The target is the ferric uptake regulation protein from Hyphomicrobiales.

Target sequence: MSMPGTERRADPARPQRGRNRQLVLDALRGAGRPLGAYELLRQLRSEGLRSPLQVYRALDRLIEEGSVHKIESVSAYAVCTGAECGSGGPVVFAICTRCGQAAEARDPGLGQLLGRLARRQGFRLEASTVELSGLCEACAQG

Starting nanobody, numbered sequentially along the chain: QVQLQESGGGLVQPGGSLRLSCAASGTSSGLNFAGWYRQAPGKERELVASIFGYGGTKYAESVEGRFTISRDNVKNTLYLQMNSLKPEDTAMYYCRDLWSGSWGQGTQVTVSS

Predicted starting complex, target first:
Amino acid sequence: MSMPGTERRADPARPQRGRNRQLVLDALRGAGRPLGAYELLRQLRSEGLRSPLQVYRALDRLIEEGSVHKIESVSAYAVCTGAECGSGGPVVFAICTRCGQAAEARDPGLGQLLGRLARRQGFRLEASTVELSGLCEACAQG
Amino acid sequence: QVQLQESGGGLVQPGGSLRLSCAASGTSSGLNFAGWYRQAPGKERELVASIFGYGGTKYAESVEGRFTISRDNVKNTLYLQMNSLKPEDTAMYYCRDLWSGSWGQGTQVTVSS
């Protein structure tokens, strides 16, 4: 049942995929905190994102581009906020476990330390992330 | 090393407004985790407002609804808009970069009774 590949290579959903990527990016920017994939789906269903697959595909594209980070300890996603977004250096997340607020920073000295540790083990380091879980000052006081 | 300089303090009447600014230099990431603190005479320094890396904010109960923290990442500047000021808001106000722990020198806010 095959036809020449040119007809089947046309993807009428390409403009929609670019729109979905931008919608997800804008939602993450507006949230003020990391969001999970199902939170994104709920917020964007009225905009036409009907399935988790559409959200995950948009997130994968944004992560590949270096625009978004996944924060593994809370299974959530956030927009990269540093001037060196998209660089391969380590990122440090500080995450408040009570209110879900988070911040990120990069530290070249930590990157050098992690690189030396990996080399000592014969491991070629391609990426690294450090997640710090605790309470922000506001939550620790109250 | 991070250096912080506050400005915008002054004398205002009750019910008035002020906008504080905190200019940062020497930071590689800007003020993406920062806060405003205040210290009244004879009291300990207290957290007034915080801003987090993705734009979320938190406020002390005594200022919620009246004060707004914001930042301009291009200018590396943190702001505190203070509205409906009360005599109990009289204090030295400090900004702090929470990643480095650095403090500014402070700017005085005096709300006359």
């Amino acid at each position: 049942m095959s036809m020449p590949g040119t007809e089947r290579r046309a993807d009428p959903a390409r403009p929609q995929r670019g729109r979905n990527r931008q919608l997800v990016l804008d939602a993450l920017r507006g949230a003020g905190r990391p969001l999970g994939a199902y939170e994104l789906l709920r917020q964007l269903r009225s905009e036409g994102l009907r399935s988790p697959l559409q959200v995950y595909r948009a997130l994968d594209r944004l992560i590949e581009e270096g625009s978004v980070h996944k924060i593994e300890s809370v299974s959530a996603y956030a927009v990269c906020t540093g001037a060196e977004c998209g660089s391969g250096g380590p990122v440090v997340f500080a995450i408040c476990t009570r209110c879900g607020q988070a911040a990120e920073a990069r530290d070249p000295g930590l990157g050098q330390l992690l690189g030396r540790l990996a080399r000592r083990q014969g491991f070629r380091l391609e990426a690294s992330t450090v997640e710090l879980s605790g309470l922000c000052e506001a939550c620790a006081q109250g | 090393q991070v250096q912080l300089q506050e400005s915008g303090g002054g004398l205002v009447q009750p019910g008035g407004s002020l906008r504080l600014s905190c200019a940062a230099s020497g930071t590689s990431s800007g003020l993406n985790f920062a806060g405003w603190y205040r210290q009244a005479p004879g009291k300990e320094r207290e957290l007034v407002a915080s801003i987090f890396g993705y734009g979320g904010t938190k406020y002390a109960e005594s200022v919620e609804g009246r004060f707004t923290i914001s930042r301009d990442n291009v200018k590396n500047t943190l702001y505190l808009q203070m509205n409906s000021l009360k005599p109990e808001d009289t204090a030295m106000y400090y900004c702090r970069d929470l990643w480095s722990g650095s403090w500014g020198q402070g700017t005085q806010v005096t709300v006359s009774s």

Every structure and outcome described here was computed, and none was measured in an experiment.

The first trial made the swap Asn32→Ser in the binder's CDR1 loop, where the asparagine hydrogen-bonded to the backbone of target Glu104. The predicted verdict was neutral. The shorter serine only grazed Glu104, which suggested that the hydrogen bond was worth little. The starting sequence remained the working design.

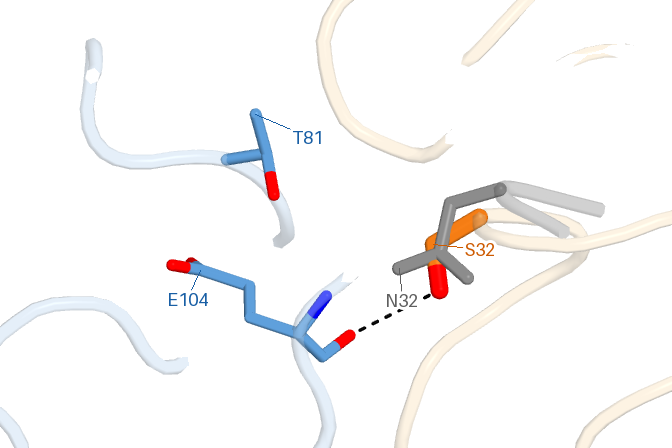
Asn32→Ser beside target Thr81 and Glu104, with the old side chain in gray, the new one in orange and target residues in blue. Each close-up shows one of several predicted models, with close polar atoms joined by dashes; the text follows the consensus of the predictions, so the two can differ.

Trial 2 made Arg96→Lys in CDR3, where the arginine lightly brushed target Glu137. The variant's predicted affinity seemed about the same as the working design's. Lysine kept both the positive charge and the marginal contact, so there was probably little to distinguish them. The swap was not kept.

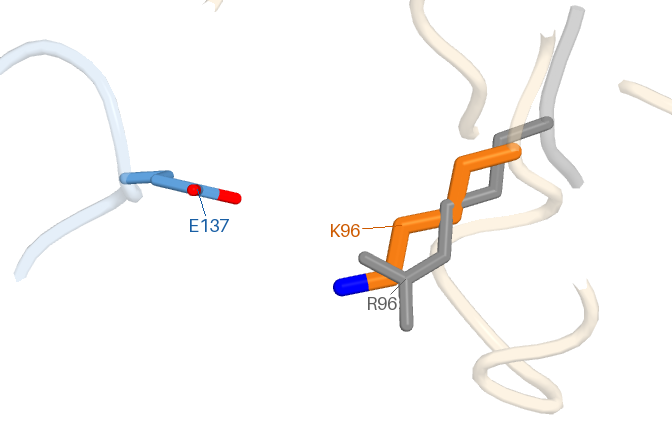
Arg96→Lys beside target Glu137.

Trial 3 tried Tyr54→Leu in CDR2. The tyrosine lay against target Gly32, Pro34, Ala78, Thr81, Ala102 and Glu104, and hydrogen-bonded to that glutamate. The swap made for a worse predicted binder and was dropped. The variant could not be placed reliably on the target, perhaps because leucine lacks both the broad ring and the hydroxyl.

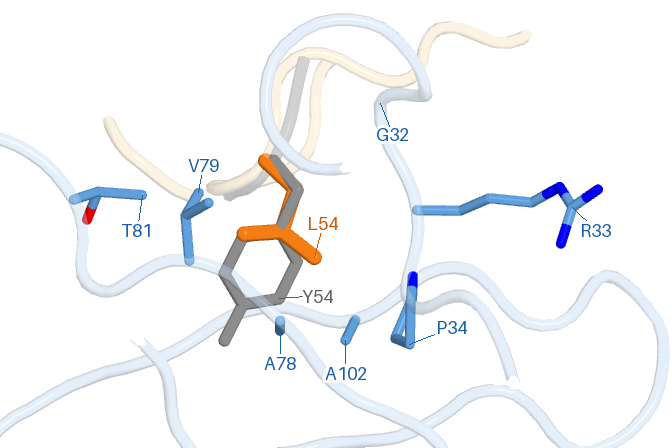
Tyr54→Leu among target Gly32, Pro34, Ala78, Thr81 and Ala102.

Trial 4 made Leu31→Val at a CDR1 position with no consistent target contact. The variant was predicted to engage the target more strongly than the working design did. Valine made no consistent contact either, so the contacts did not explain the gain. Val31 was carried forward.

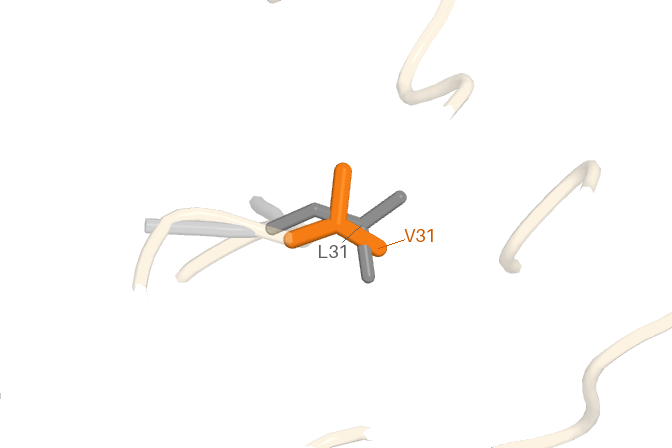
Leu31→Val, with no target residue near enough to draw.

Trial 5 repeated Tyr54→Leu, now alongside Val31, with the tyrosine holding the same contacts as before. Owing to the swap, the modelled complex weakened greatly, and tyrosine stayed. Again no dependable binding arrangement emerged, reinforcing the inference that hydrophobicity alone was not enough here.

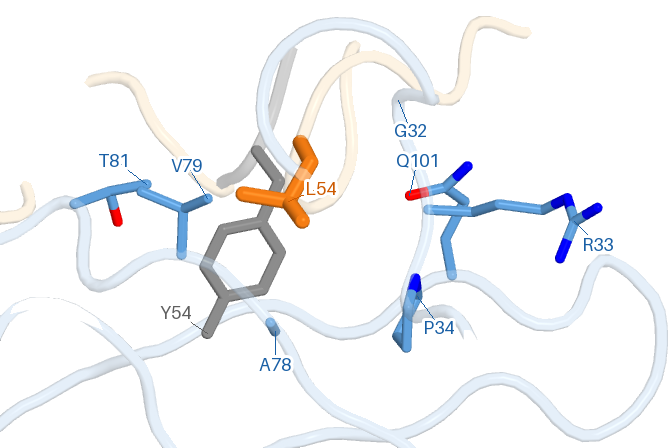
Tyr54→Leu in the Val31 design, near target Gly32, Pro34, Ala78, Thr81 and Gln101.

Trial 6 made Leu98→Phe in CDR3, where the leucine had no lasting contact with the target. The computed verdict was a gain, and Phe98 joined the working design. The ring rested against target Glu137, which also gained a salt bridge with binder Arg96 and lost its hydrogen bond with binder Tyr37. The benefit may have come from the larger side chain reaching the target, from the new charge pairing, or from both.

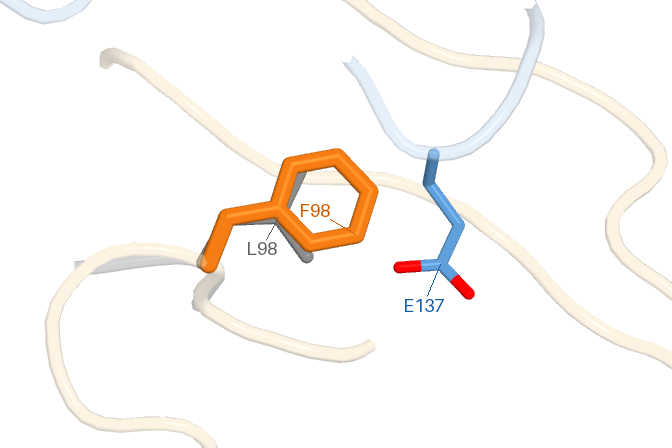
Leu98→Phe beside target Glu137.

Trial 7 combined Phe52→Gly in CDR2 with Trp99→Phe in CDR3. Phe52 had pressed against target Gln101 and Cys136, while Trp99 covered target Val92, Ala94, Ala103, Glu104 and Ala105. Predicted affinity fell far below the working design's, and the pair was discarded. The variant had no trustworthy placement. Both swaps removed aromatic surface, a plausible cause, but this trial could not divide the blame.

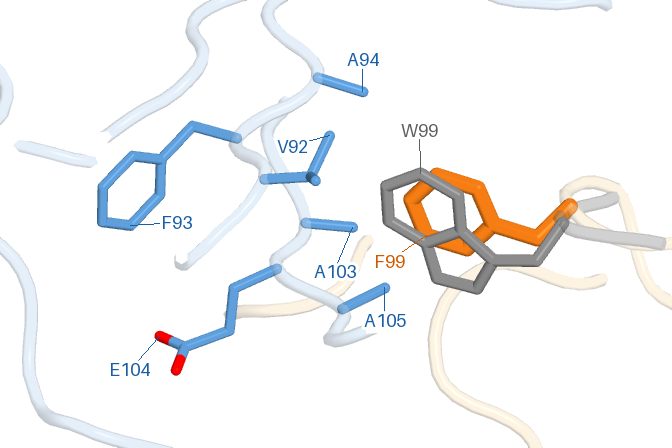
Trp99→Phe against target Val92, Ala94, Ala103, Glu104 and Ala105.

Trial 8 made Tyr54→Thr, removing the ring that stretched from target Gly32 and Pro34 to Glu104. This made for a far worse predicted binder and was rejected. Threonine nestled against target Gly32, Arg33, Pro34 and Ala102, with hydrogen bonds to Gln101 and the backbones of Gly32 and Ala102. Binder Ser29 and Phe33 also picked up contacts. However, position 54 no longer reached target Ala78, Thr81 or Glu104, and the new contacts apparently could not compensate.

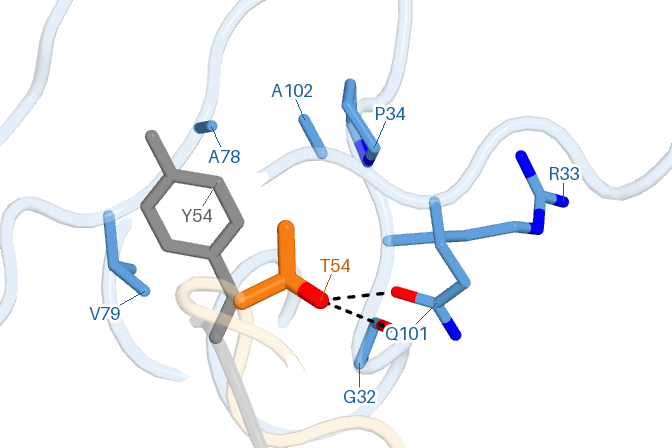
Tyr54→Thr among target Gly32, Arg33, Pro34, Gln101 and Ala102.

Trial 9 paired Ser29→Tyr with Tyr54→Asp. Ser29, in CDR1, only skimmed target Glu84 and Ala105, whereas Tyr54 occupied its broad patch. The variant was predicted to engage the target far less strongly, and neither swap was kept. Its position on the target was uncertain. Losing the ring and putting a negative charge near target Glu104 could account for this, although Tyr29 was never tested alone.

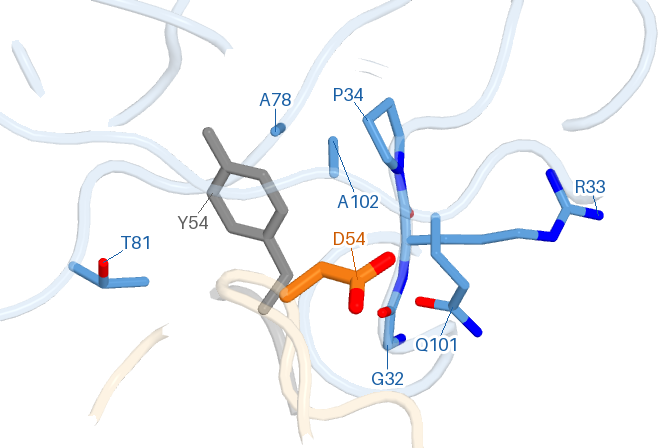
Tyr54→Asp, with the variant laid onto the earlier design's pose, near target Gly32, Pro34, Ala78, Thr81 and Ala102.

Trial 10 made Phe52→Ile, replacing the ring that lay on target Gln101 and Cys136. With this swap the modelled complex weakened sharply, so phenylalanine stayed. No reliable arrangement was found. Isoleucine is also hydrophobic, but it is smaller and branched, suggesting that this site needed the reach or flat face of a ring.

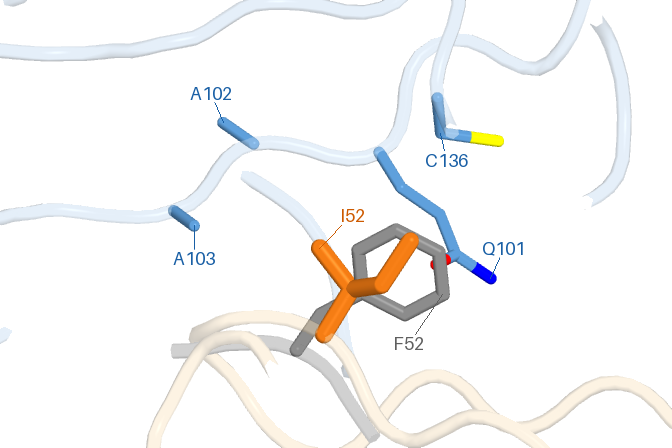
Phe52→Ile near target Gln101, Ala102, Ala103 and Cys136.

Trial 11 made Ser28→Asp at a CDR1 position without a stable target contact. The predicted verdict was neutral, and serine was retained. Aspartate found no partner either, so the added charge probably faced solvent.

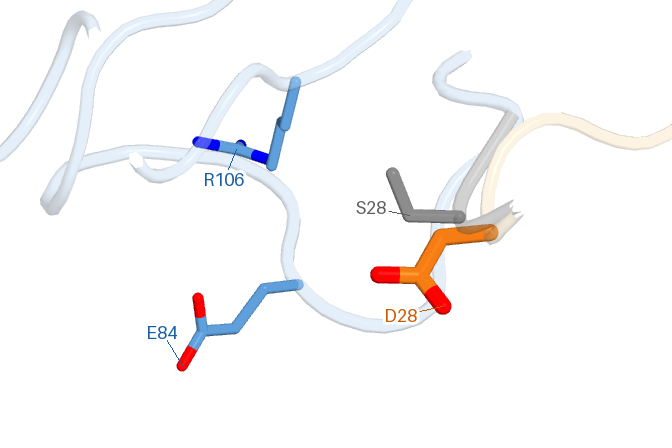
Ser28→Asp with target Glu84 and Arg106.

Trial 12 combined Ser28→Ile, at that same unengaged position, with Asn32→Asp, at the residue bonded to the backbone of target Glu104. Computed affinity appeared essentially unchanged, and the pair was not adopted. Ile28 just brushed target Ala105 and Arg106, and Asp32 just brushed target Thr81 and Glu104. Elsewhere, binder Phe33 met target Ala94, binder Tyr54 met target Ala103, and binder Tyr37 regained its bond to target Glu137. Either these changes mattered little or they cancelled out.

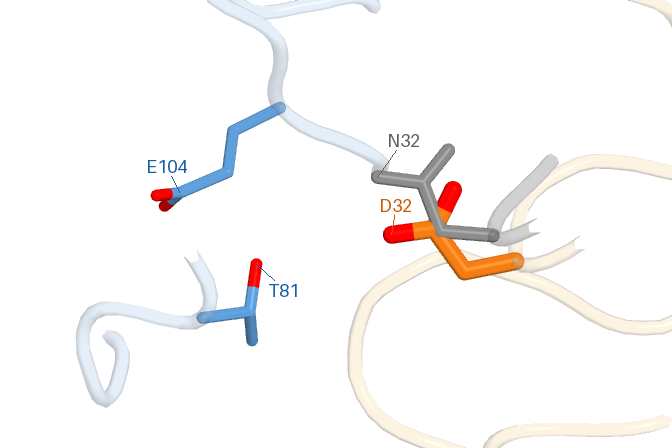
Asn32→Asp beside target Thr81 and Glu104.

Trial 13 made Ser29→Asn, where the serine sat at the fringe of target Glu84 and Ala105. The swap made for a practically unchanged binder in the prediction and was left behind. Asparagine did settle against target Ala105 and hydrogen-bond to the backbone of target Arg106. At an interface's edge, such a bond may merely replace one with water.

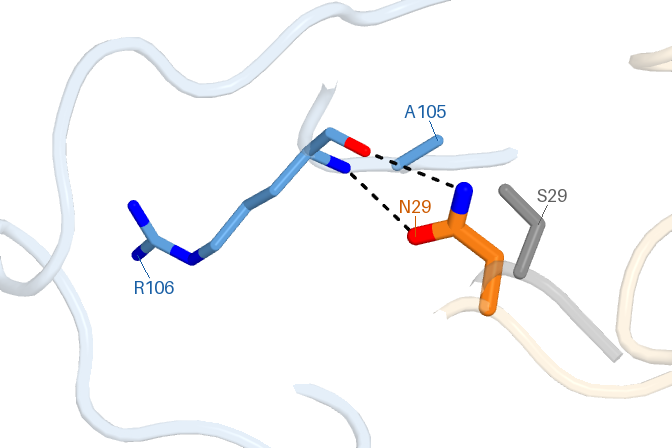
Ser29→Asn beside target Ala105 and Arg106.

Trial 14 made Arg96→Tyr, at a residue that by now formed a salt bridge with target Glu137. The variant was predicted to engage the target less strongly than the working design did, so arginine stayed. Tyrosine held no steady contact, and losing the charge pair with nothing in return was the likely cost.

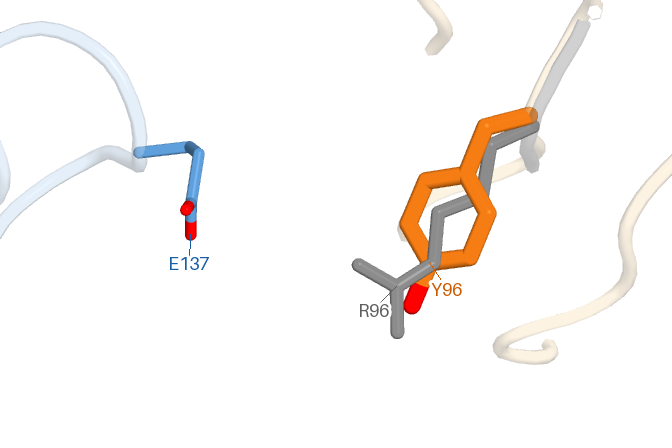
Arg96→Tyr beside target Glu137.

Trial 15 made Gly55→Ala in CDR2, where the glycine grazed target Gly32. Owing to this added methyl group, the modelled complex weakened greatly, and the swap was dropped. Alanine only brushed target Gly32 and Gln101, but the binder shifted. Its Leu47 left target Glu137 and Ala138, its Phe33 traded target Ala103 for Glu137, and its Ser29 gained contacts with target Ala105 and Arg106. Glycine can adopt backbone angles that strain other residues, and the loop may have relied on this.

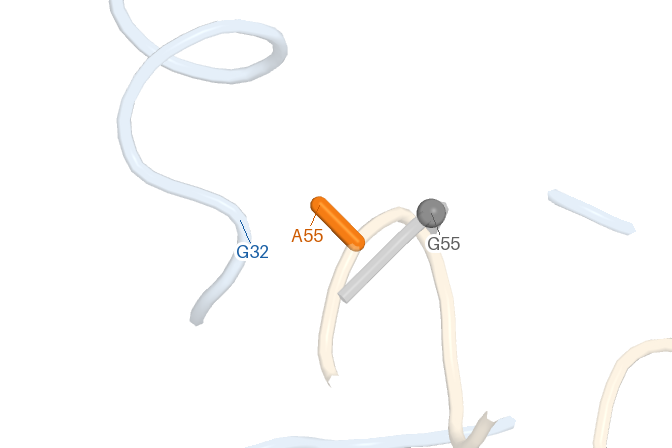
Gly55→Ala beside target Gly32.

Trial 16 combined Phe33→Trp in CDR1 with Gly53→Ser in CDR2. Phe33 had rested on target Ala103, and Gly53 shared a backbone-to-backbone hydrogen bond with target Ala102. Predicted affinity came out higher, and both swaps entered the working design.

Trp33 covered target Ala94 and Ala103 and hydrogen-bonded to target Glu137. Ser53 kept the backbone bond, touched target Ala103 and added a bond to the backbone of target Glu104. Binder Phe52 and Lys58 gained contact with target Ala102 and Cys99 respectively, while binder Arg96 lost its salt bridge and binder Trp99 left target Ala94. Each new side chain offered more surface and a hydrogen-bond donor, which plausibly outweighed those losses, but neither could be credited alone.

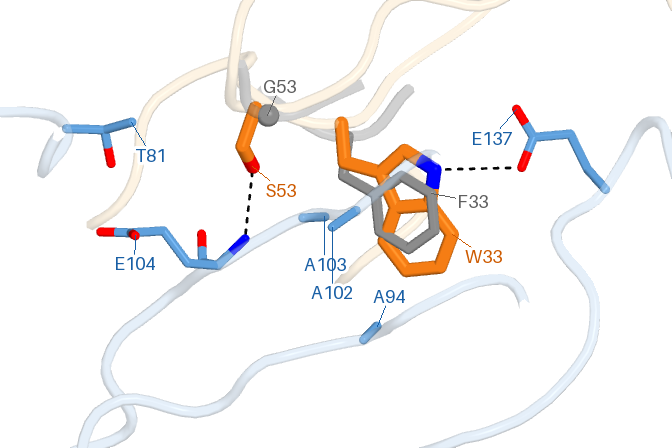
Phe33→Trp and Gly53→Ser among target Ala94, Ala102, Ala103, Glu104 and Glu137.

Trial 17 paired Ser53→Leu with Tyr54→Ser. Ser53 had lain along target Ala102 to Glu104, and Tyr54 still filled its patch beside target Pro34, Ala78 and Thr81. The pair made for a far worse predicted binder and was discarded. No convincing placement emerged. Losing the tyrosine may have been enough, given the earlier trials, though leucine could also have crowded the target strand.

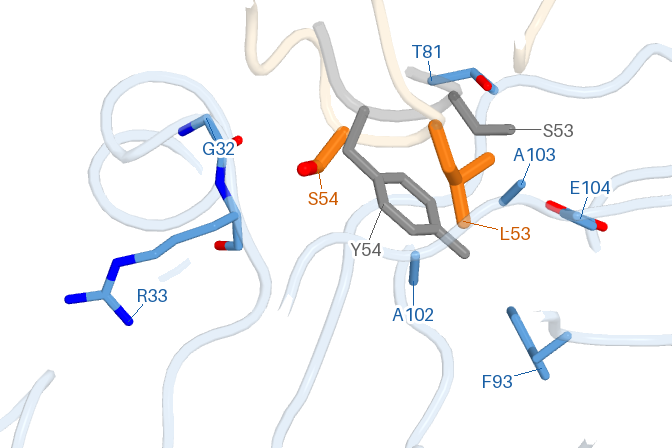
Ser53→Leu and Tyr54→Ser near target Gly32, Thr81, Ala102, Ala103 and Glu104.

Trial 18 made Gly55→Leu, at the glycine that skimmed target Gly32. The variant was predicted to engage the target far less strongly, and glycine stayed. Leucine likewise only skimmed Gly32, while binder Ser29 gained a bond to the backbone of target Arg106 and binder Trp99 regained target Ala94. These contacts did not explain the loss, but a backbone requirement for glycine would fit both this result and the alanine one.

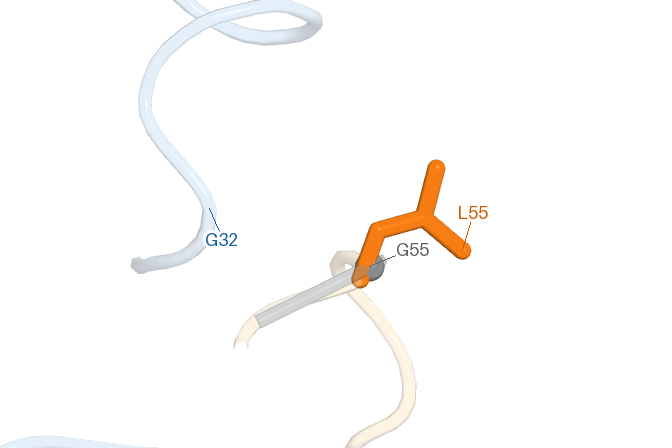
Gly55→Leu beside target Gly32.

The best design overall came from trial 16 and carried Leu31→Val, Phe33→Trp, Gly53→Ser and Leu98→Phe. It was predicted to be a far better binder than the start, and its interface was modelled with confidence.

Final sequence: QVQLQESGGGLVQPGGSLRLSCAASGTSSGVNWAGWYRQAPGKERELVASIFSYGGTKYAESVEGRFTISRDNVKNTLYLQMNSLKPEDTAMYYCRDFWSGSWGQGTQVTVSS

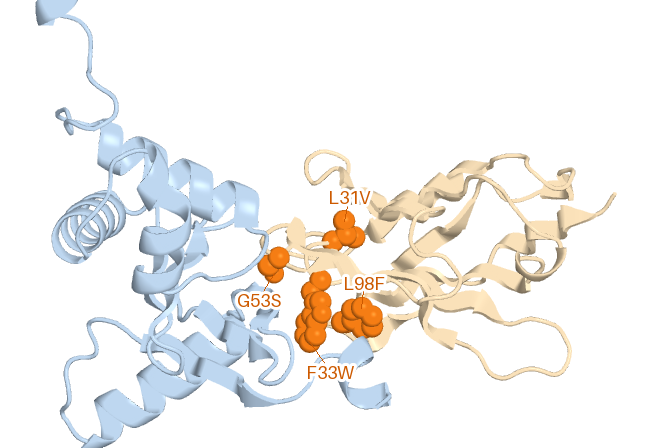
The whole final complex, with the target in pale blue, the binder in pale orange and the side chains that differ from the start as orange spheres.

Against this target, the predictions favored a binder anchored by CDR2. That meant an aromatic ring at position 52 against target Gln101 and Cys136, a tyrosine at 54 reaching from target Pro34 to Glu104, and a glycine at 55. A small residue at binder position 53 paired backbones with target Ala102, as binder Gly56 did with target Gly32.

Around that core, the predictions favored large aromatics on the binder: Trp33, introduced together with Ser53, over target Ala94 and Ala103, and Phe98 against target Glu137. Binder Trp99 covered target Val92 and Ala103 to Ala105, though its contribution was never isolated. Target Glu137 accepted hydrogen bonds from binder Trp33 and Ser50, with binder Leu47 and Lys58 resting on the same helix. Valine was preferred to leucine at binder position 31 for no visible reason.

The predictions argued against smaller, non-aromatic residues at binder positions 52 and 54, adding a side chain at 55, and removing the Arg96 salt bridge without giving target Glu137 another partner. Modest swaps at binder positions 28, 29 and 32 were tolerated but brought no expected gain, even when they added contacts.